Shaping a nanobody against a peptidyl-prolyl cis-trans isomerase

How can one binding surface suit both oil and charge? That was the problem posed by this site on a peptidyl-prolyl cis-trans isomerase, where aromatic and aliphatic side chains lay beside charged ones and stretches of open backbone. A binder had to cover the greasy parts while compensating any polar group that it cut off from water.

The target sequence was: MSEALKVEKYHEGTGAPAQAGKTVRVHYTGTLENGQKFDSSRDRGQPIEFPLGVGYVIKGWDEGIAQLRVGDKAKLTVPSHLGYGAAGVPGVIPGGATLIFDVELVDVG

The starting nanobody was: DVQLVESGGGLVQAGGSLRLSCAASGFTVSGYYMYWGRQAPGKGREWVSGISYVGGNTAYASSVKGRFTISRDNAKNTLYLQMNNLKPEDTALYYCAKVDLGMRDGFAYWGQGTQVTVSS

The predicted pose of the binder on its target:
Amino acid sequence: MSEALKVEKYHEGTGAPAQAGKTVRVHYTGTLENGQKFDSSRDRGQPIEFPLGVGYVIKGWDEGIAQLRVGDKAKLTVPSHLGYGAAGVPGVIPGGATLIFDVELVDVG
Amino acid sequence: DVQLVESGGGLVQAGGSLRLSCAASGFTVSGYYMYWGRQAPGKGREWVSGISYVGGNTAYASSVKGRFTISRDNAKNTLYLQMNNLKPEDTALYYCAKVDLGMRDGFAYWGQGTQVTVSS
């Protein structure tokens, strides 16, 4: 059985809900299950910007971020088939890895 | 205004070496996962080597491991690929890419590439 995406909001925002087709701005910190950080937009001081729901990002993000509103902070647990699959990202994300993202929806355009 | 400009390609004899450069503007290479890819005539794009900014980890395709070295110079905002012991099968257009992890690989920003031709 494939694992499902888990979305655990831990802070409730008051802004606009995310909408497919809209551009979103998201802060994230990604870690492996062992806690090792592999990337963070906060290290750069700028959120990532992308059109939601159109496959620009891994499927776990398209599905997970679509459940948020501006100001929400959530933990996304992304099984590999909704992330980078068996291939992973060489040198960064092992094949088959479950990914943990701490996300904040900063803006919906 | 992300821009990646590759240079350092050329014609080289088998067994030789080249050092490719990727000058970045519009962002800082030190904050991103960066990689080199290549495309040989009539073939699809092939990932060659990547470098993460977290911990400085590097990775290489099996076909180039032990021969190529990826590095970056944060002061010059430049990514490098040192290619040693070149083989004719290394002939390709080489390009660098900037990736935010979370994005699918097909939407990474790429440069125009620099041609490497290895003669036998």
């Amino acid at each position: 059985m494939s694992e499902a995406l888990k979305v655990e909001k831990y802070h409730e925002g008051t802004g606009a809900p995310a909408q497919a087709g809209k551009t979103v701005r998201v802060h994230y910190t990604g870690t492996l299950e062992n806690g090792q950080k592999f990337d963070s937009s906060r290290d750069r001081g700028q959120p990532i910007e992308f059109p939601l729901g159109v496959g620009y990002v891994i499927k776990g993000w398209d599905e997970g971020i679509a459940q948020l509103r501006v100001g929400d902070k959530a933990k996304l647990t992304v099984p590999s088939h909704l992330g980078y699959g068996a291939a992973g990202v060489p040198g960064v994300i092992p094949g088959g890895a479950t990914l943990i993202f701490d996300v904040e929806l900063v803006d919906v355009g | 205004d992300v821009q990646l400009v590759e240079s350092g390609g050329g014609l080289v004899q088998a067994g030789g070496s080249l050092r490719l450069s990727c000058a970045a503007s519009g962002f800082t290479v030190s904050g991103y996962y960066m990689y080199w890819g290549r495309q040989a005539p009539g073939k699809g794009r092939e990932w060659v080597s990547g470098i993460s900014y977290v911990g400085g980890n590097t990775a290489y395709a099996s076909s180039v491991k032990g021969r190529f070295t990826i590095s970056r110079d944060n002061a010059k905002n430049t990514l490098y690929l040192q290619m040693n012991n070149l083989k004719p099968e290394d002939t390709a257009l080489y390009y660098c890419a900037k990736v935010d992890l979370g994005m699918r690989d097909g939407f990474a920003y790429w440069g125009q590439g620099t041609q490497v031709t290895v003669s036998s």

Residues were numbered sequentially along each chain, not by an antibody scheme. Every structure and every effect on binding came from computational prediction, and none was measured.

In the starting model, the binder's CDR3 loop lay across the hydrophobic part of the site, with CDR1 and CDR2 alongside. Each round mutated the working design, meaning the best one so far.

1. The first round paired D100N with F107Y in CDR3. D100 had formed a salt bridge with target R44 and touched target I48, while F107 had rested on target Y56. The prediction was essentially unchanged, and the starting design stayed. The variant could not be placed reliably, so contacts could not explain why losing the charge, alongside adding a hydroxyl, made so little difference.

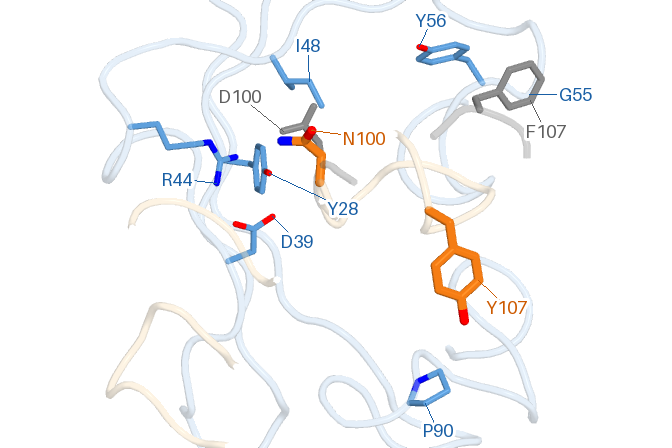
D100N and F107Y are shown near target R44, I48 and Y56, with old side chains gray, new ones orange and target residues blue. Here and below, any dashes link polar atoms that lie close in one sampled model; the text follows the consensus of the predictions, so the two can differ.

2. Next came Y32W in CDR1 and N57L in CDR2. Y32 had lain against target R44, and N57 had only grazed target Q36 and G91. The pair came out behind in the prediction and was dropped. No dependable pose emerged; the larger indole may have fitted poorly beside the arginine, but either mutation could have been responsible.

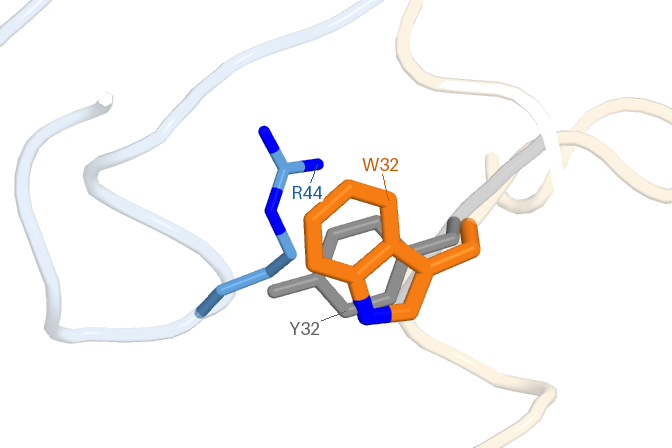
Y32W is shown beside target R44.

3. Y32A and Y33F changed neighboring CDR1 tyrosines. Y32 had contacted target R44, while Y33 had touched target V89 and V92 and hydrogen-bonded to the backbone of target P90. The calculation disfavored this variant and left its pose uncertain. Removing one residue's ring and the other's hydroxyl plausibly cost packing, a hydrogen bond, or both.

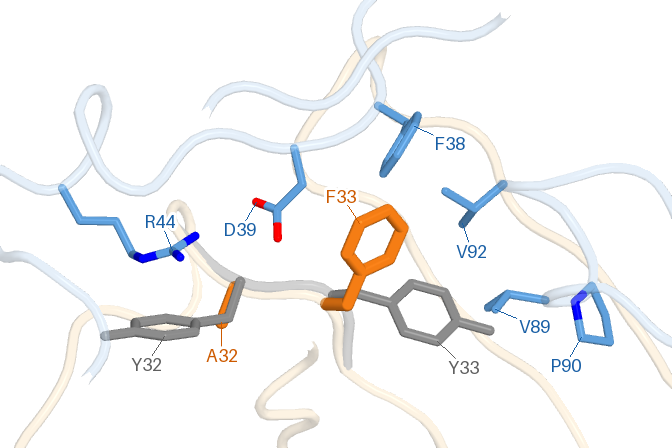
Y32A and Y33F are overlaid on the earlier pose, near target R44, V89, P90 and V92.

4. D100L and R104F replaced two CDR3 charges with hydrophobic groups. D100 had paired with target R44, and R104 had run along target G55 to V57, hydrogen-bonding to the backbone. The variant scored below the working design. Without a trustworthy pose, the loss of polar partners was only a possible reason.

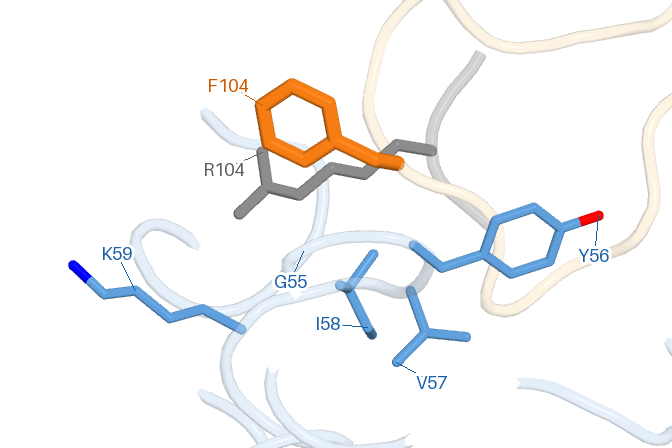
R104F is shown along target G55 to K59.

5. L101Y was tried alone. This CDR3 leucine had nestled among target F38, D39, V89 and V92, with its backbone hydrogen-bonded to target Y28 and D39. Predicted binding was weaker. The new contacts were unresolved, but a rigid, polar-tipped ring probably suited this largely greasy space less than a branched aliphatic chain did.

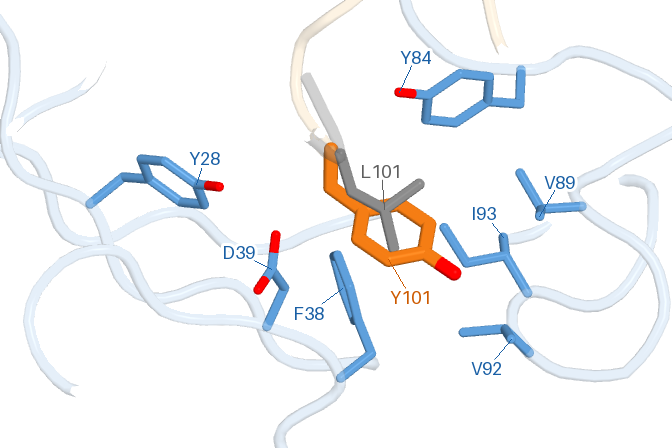
L101Y is shown among target F38, D39, V89 and V92.

6. Y53R altered a CDR2 tyrosine that had leaned on target D39 and D43, hydrogen-bonding to both and to the backbone of target S40. The modelled interface deteriorated, and no clear pose was found. Although arginine complements aspartate in charge, the result suggested that the shape and hydrogen bonds of the phenol mattered more here.

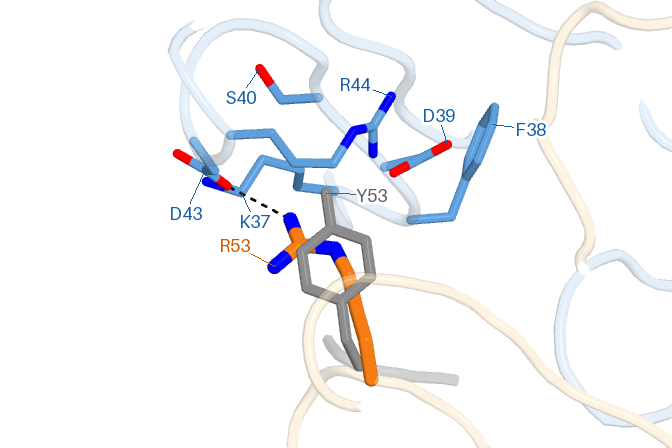
Y53R is shown near target D39, S40 and D43.

7. This round combined S52N in CDR2 with G102P in CDR3. S52 had brushed target V92, and G102 had made backbone hydrogen bonds to target I58 and Y84. The pair came out far ahead in the prediction and became the working design. Proline kept the bond to I58 and set its ring against target Y28, I48, W61 and F101, whereas N52 merely skimmed target F38. Binder L101 also traded target V89 for I93. The likeliest explanation was that proline filled an aromatic pocket and stiffened the loop, although neither mutation was tested alone.

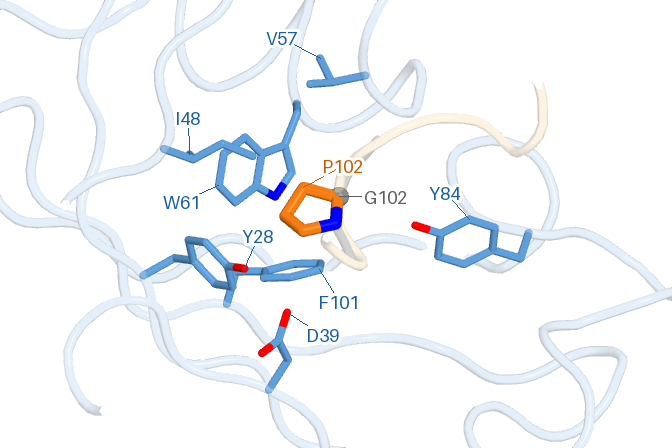
G102P is shown among target Y28, I48, W61 and F101.

8. Y53Q and R104Q put glutamine in two loops. Y53 had engaged target D39, S40 and D43, and R104 had followed the backbone around target Y56. The calculation strongly disfavored the pair, which was discarded. Its pose was unreliable, but glutamine presumably reproduced neither the tyrosine's flat face nor the arginine's reach.

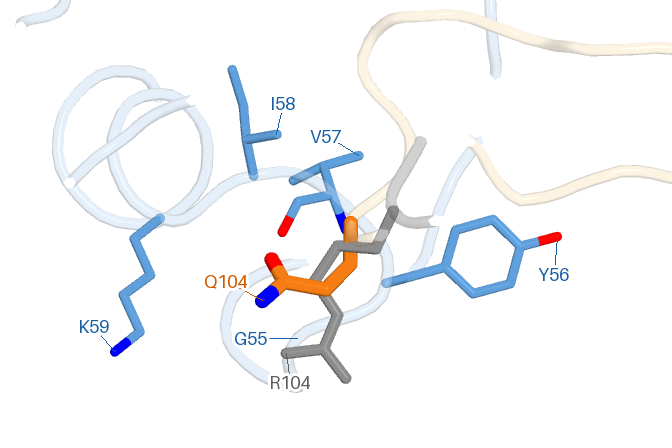
R104Q is shown beside target G55, Y56 and V57.

9. D100E added one methylene to the CDR3 acid that had contacted target R44 and I48. Predicted binding was stronger, and the mutation was carried forward. Glutamate kept both the salt bridge and the packing, while binder L101, P102 and R104 gained contact with target V89, V57 and I58, respectively. The longer tether may have let the loop settle without straining the ion pair.

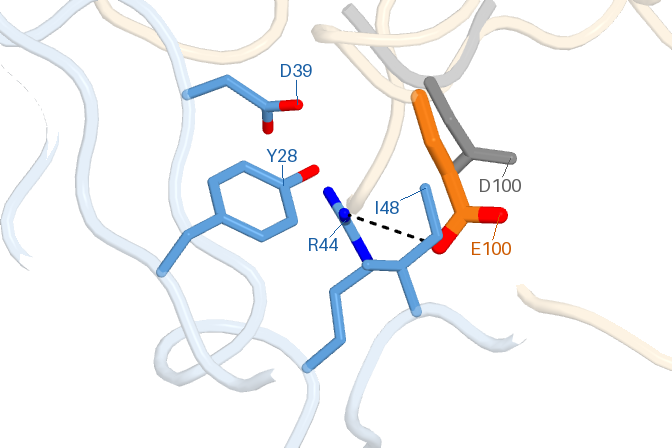
D100E is shown near target R44 and I48.

10. Y53R returned, now with P102F. Y53 had bonded to target D39 and D43, and P102 had sat among target Y28, V57, I58, W61 and F101. The variant scored far below the working design and had no credible pose. Arginine had already been disfavored alone, and phenylalanine may also have crowded the pocket or loosened the loop.

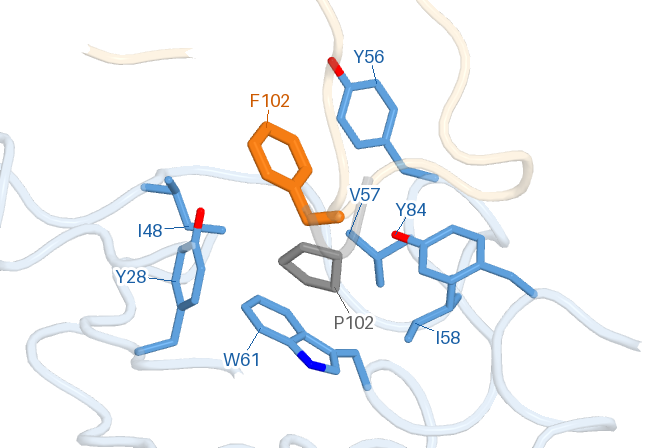
P102F is shown among target Y28, V57, I58 and W61.

11. V54Y enlarged a CDR2 valine that had rested on target K37 and F38. The modelled interface deteriorated sharply. Tyrosine touched K37 and hydrogen-bonded to its backbone, but left F38. Binder L101 lost target V89 and V92, and binder R104 lost target I58, although framework W47 gained target G91. The bulky ring apparently shifted the binder, buying a local hydrogen bond at the expense of packing elsewhere.

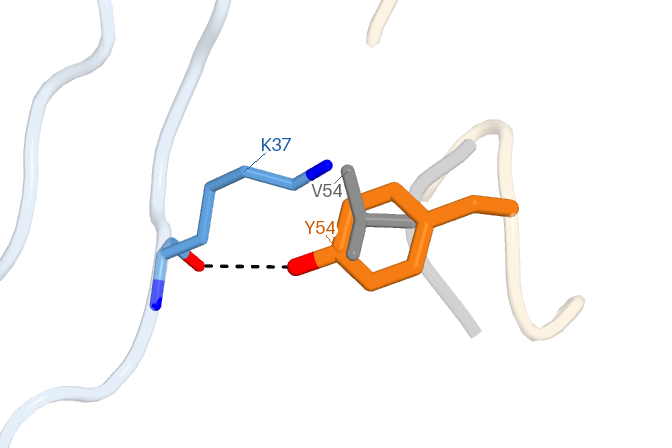
V54Y is shown beside target K37, with the old binder laid onto the new pose.

12. P102V and M103V placed adjacent valines in CDR3. P102 had occupied the aromatic pocket, and the M103 backbone had bonded to target Y84. The pair came out behind in the prediction. V102 still reached target W61 and F101 but no longer packed against Y28, V57 or I58, while V103 touched target Y56. The binder's L101 backbone switched its hydrogen bonding from target Y28 and D39 to Y84, suggesting that these beta-branched residues had reshaped the loop.

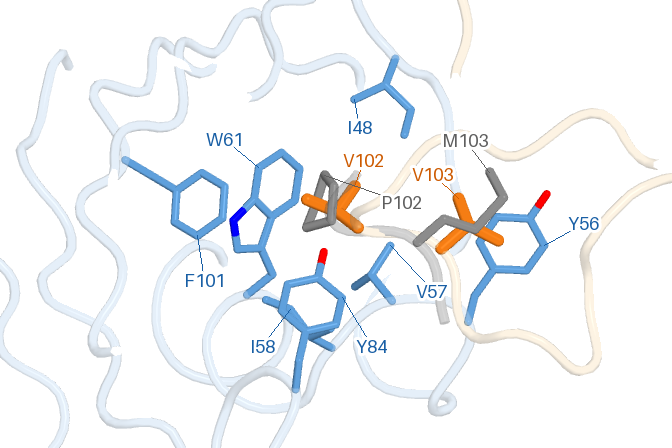
P102V and M103V are shown near target Y56, W61, Y84 and F101.

13. G31T in CDR1 came with G106E in CDR3. The G31 backbone had bonded to target R44, while G106 had made no lasting contact. The calculation favored the pair, and both joined the working design. T31 kept the backbone bond, and E106 found no steady partner. These contacts did not explain the gain, though replacing glycines might have made the loops less floppy.

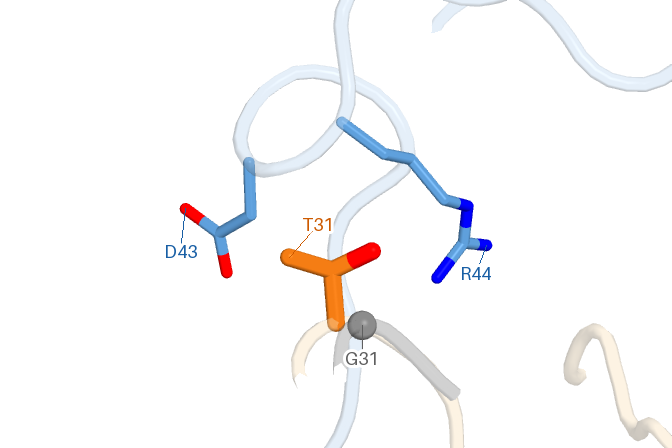
G31T is shown beside target D43 and R44.

14. G55N changed a glycine in the binder's CDR2 that had made no persistent target contact. It scored above the working design and was kept. The asparagine also stayed clear of the target, but binder R104 regained a hydrogen bond to the backbone of the target's own G55. Any benefit was probably indirect, perhaps through loop conformation.

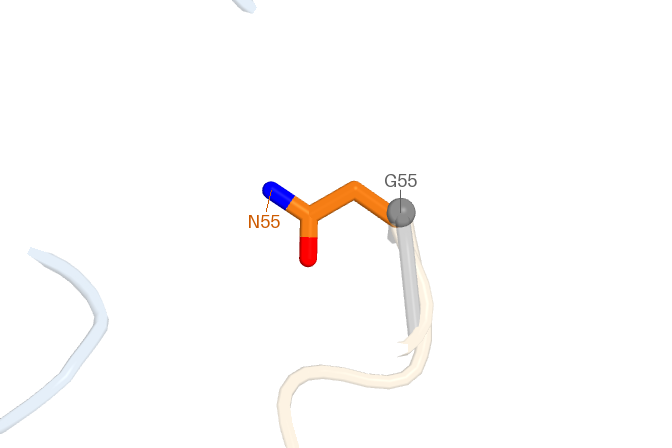
Binder mutation G55N is shown with no target residue close enough to draw.

15. L101W and R104L were made together in CDR3. L101 had contacted target F38, D39, Y84, V89, V92 and I93, while R104 had stretched along target G55 to I58. Predicted binding weakened, and neither was retained. Tryptophan lost V92 and I93 of the target. L104 preserved the packing and the backbone bond to target Y56, but not the bond to target G55. Binder E100 gained packing against target R44, seemingly too little to offset an ill-fitting indole, the missing bond, or both.

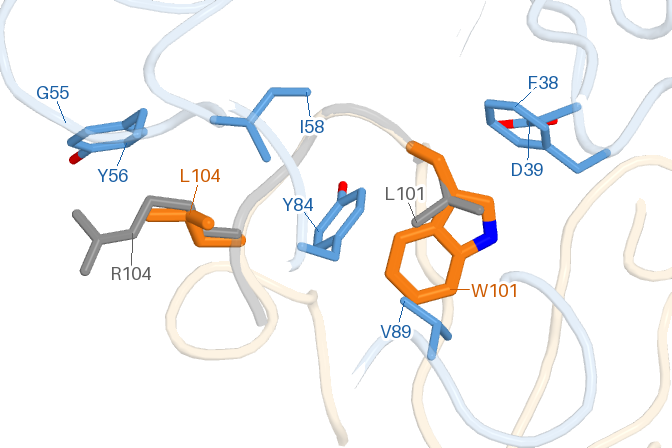
L101W and R104L are shown near target F38, G55, Y56 and Y84.

16. L101N was paired with M103F. L101 had lain in that same hydrophobic patch, and M103 had touched target Y56 and bonded through its backbone to target Y84. The variant was disfavored by the calculation. N101 hydrogen-bonded to target Y84 but gave up packing with it and with V89, V92 and I93. F103 added target F50 and V57, while binder E100 lost target I48. Uncovering the patch probably outweighed the new aromatic contacts.

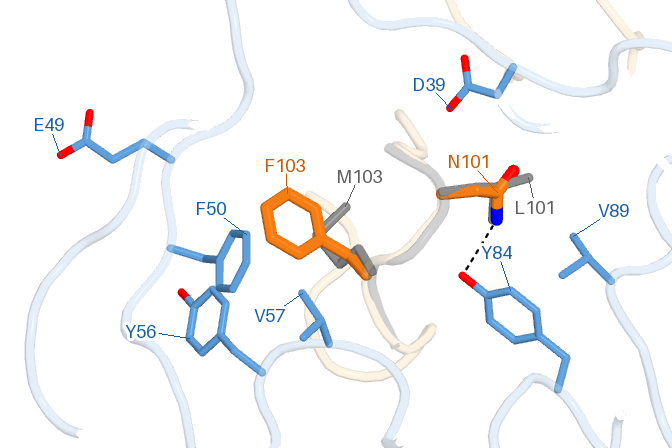
L101N and M103F are shown near target D39, F50, Y56 and Y84.

17. N52Y accompanied P102V. N52 had only glanced off target G91 and V92, whereas P102 had filled the aromatic pocket. Predicted binding was much weaker. Y52 bonded to the target backbone from K37 to D39 and pressed against target F38 and V92, but binder V54 lost its contact with F38. Valine again packed only against target W61 and F101, and binder L101 again lost its bond to target Y28. New contacts at the edge seemed unable to replace a snug center, and may have disturbed it.

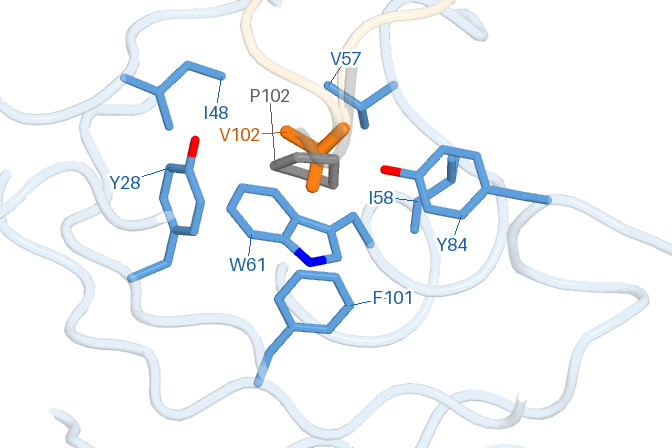
P102V is shown among target Y28, V57, W61 and F101.

18. Y53S and P102Y changed the tyrosine facing target D39 and D43 and the proline in the pocket. The pair came out far behind in the prediction. S53 scarcely reached target F38 and made none of the old bonds. Y102 touched target Y28, I48, V57 and W61 but not F101. Binder E100 lost target R44 and I48, and binder L101 lost its bond to target Y28. A stripped polar anchor and a displaced CDR3 may both have contributed.

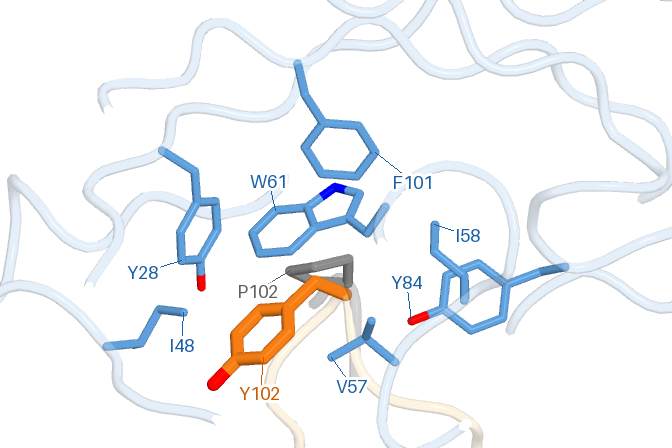
P102Y is shown among target Y28, I48, V57 and W61.

The best design overall was the one from round 14, carrying G31T, S52N, G55N, D100E, G102P and G106E. It scored far above the start, and its interface was predicted with confidence.

Its sequence was: DVQLVESGGGLVQAGGSLRLSCAASGFTVSTYYMYWGRQAPGKGREWVSGINYVNGNTAYASSVKGRFTISRDNAKNTLYLQMNNLKPEDTALYYCAKVELPMRDEFAYWGQGTQVTVSS

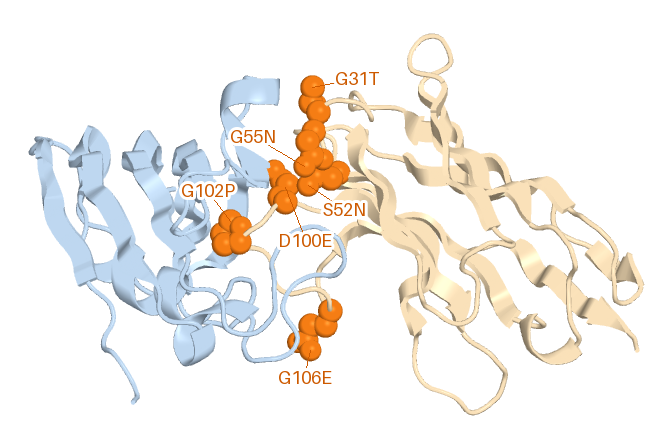
The whole final complex is shown with the target pale blue, the binder pale orange and the side chains that differ from the start as orange spheres.

So what did this target want from a binder? The predictions favored a closely fitted CDR3, with proline at 102 in the pocket lined by target Y28, W61 and F101, and leucine at 101 against the neighboring hydrophobic patch. Both also offered backbone hydrogen bonds to the target's polar groups. Glutamate was preferred to aspartate at 100, opposite target R44, and arginine at 104 supplied a long chain and a hydrogen-bond donor along target G55 to I58.

Around that center, the favored designs kept Y53 against the target's aspartates and a small hydrophobic residue at 54. Binder Y32, Y33, W47, M103 and F107 provided further packing. Replacing the binder's glycine at 55, and those at 31 and 106 together, also helped in the prediction, for less evident reasons.

The calculations disfavored tyrosine at 54 or 101 and arginine at 53, each tested alone, as well as every combination that replaced Y53, L101, P102 or R104. In these models, extra bulk or a new hydrogen bond did not pay when the central loop lost its fit.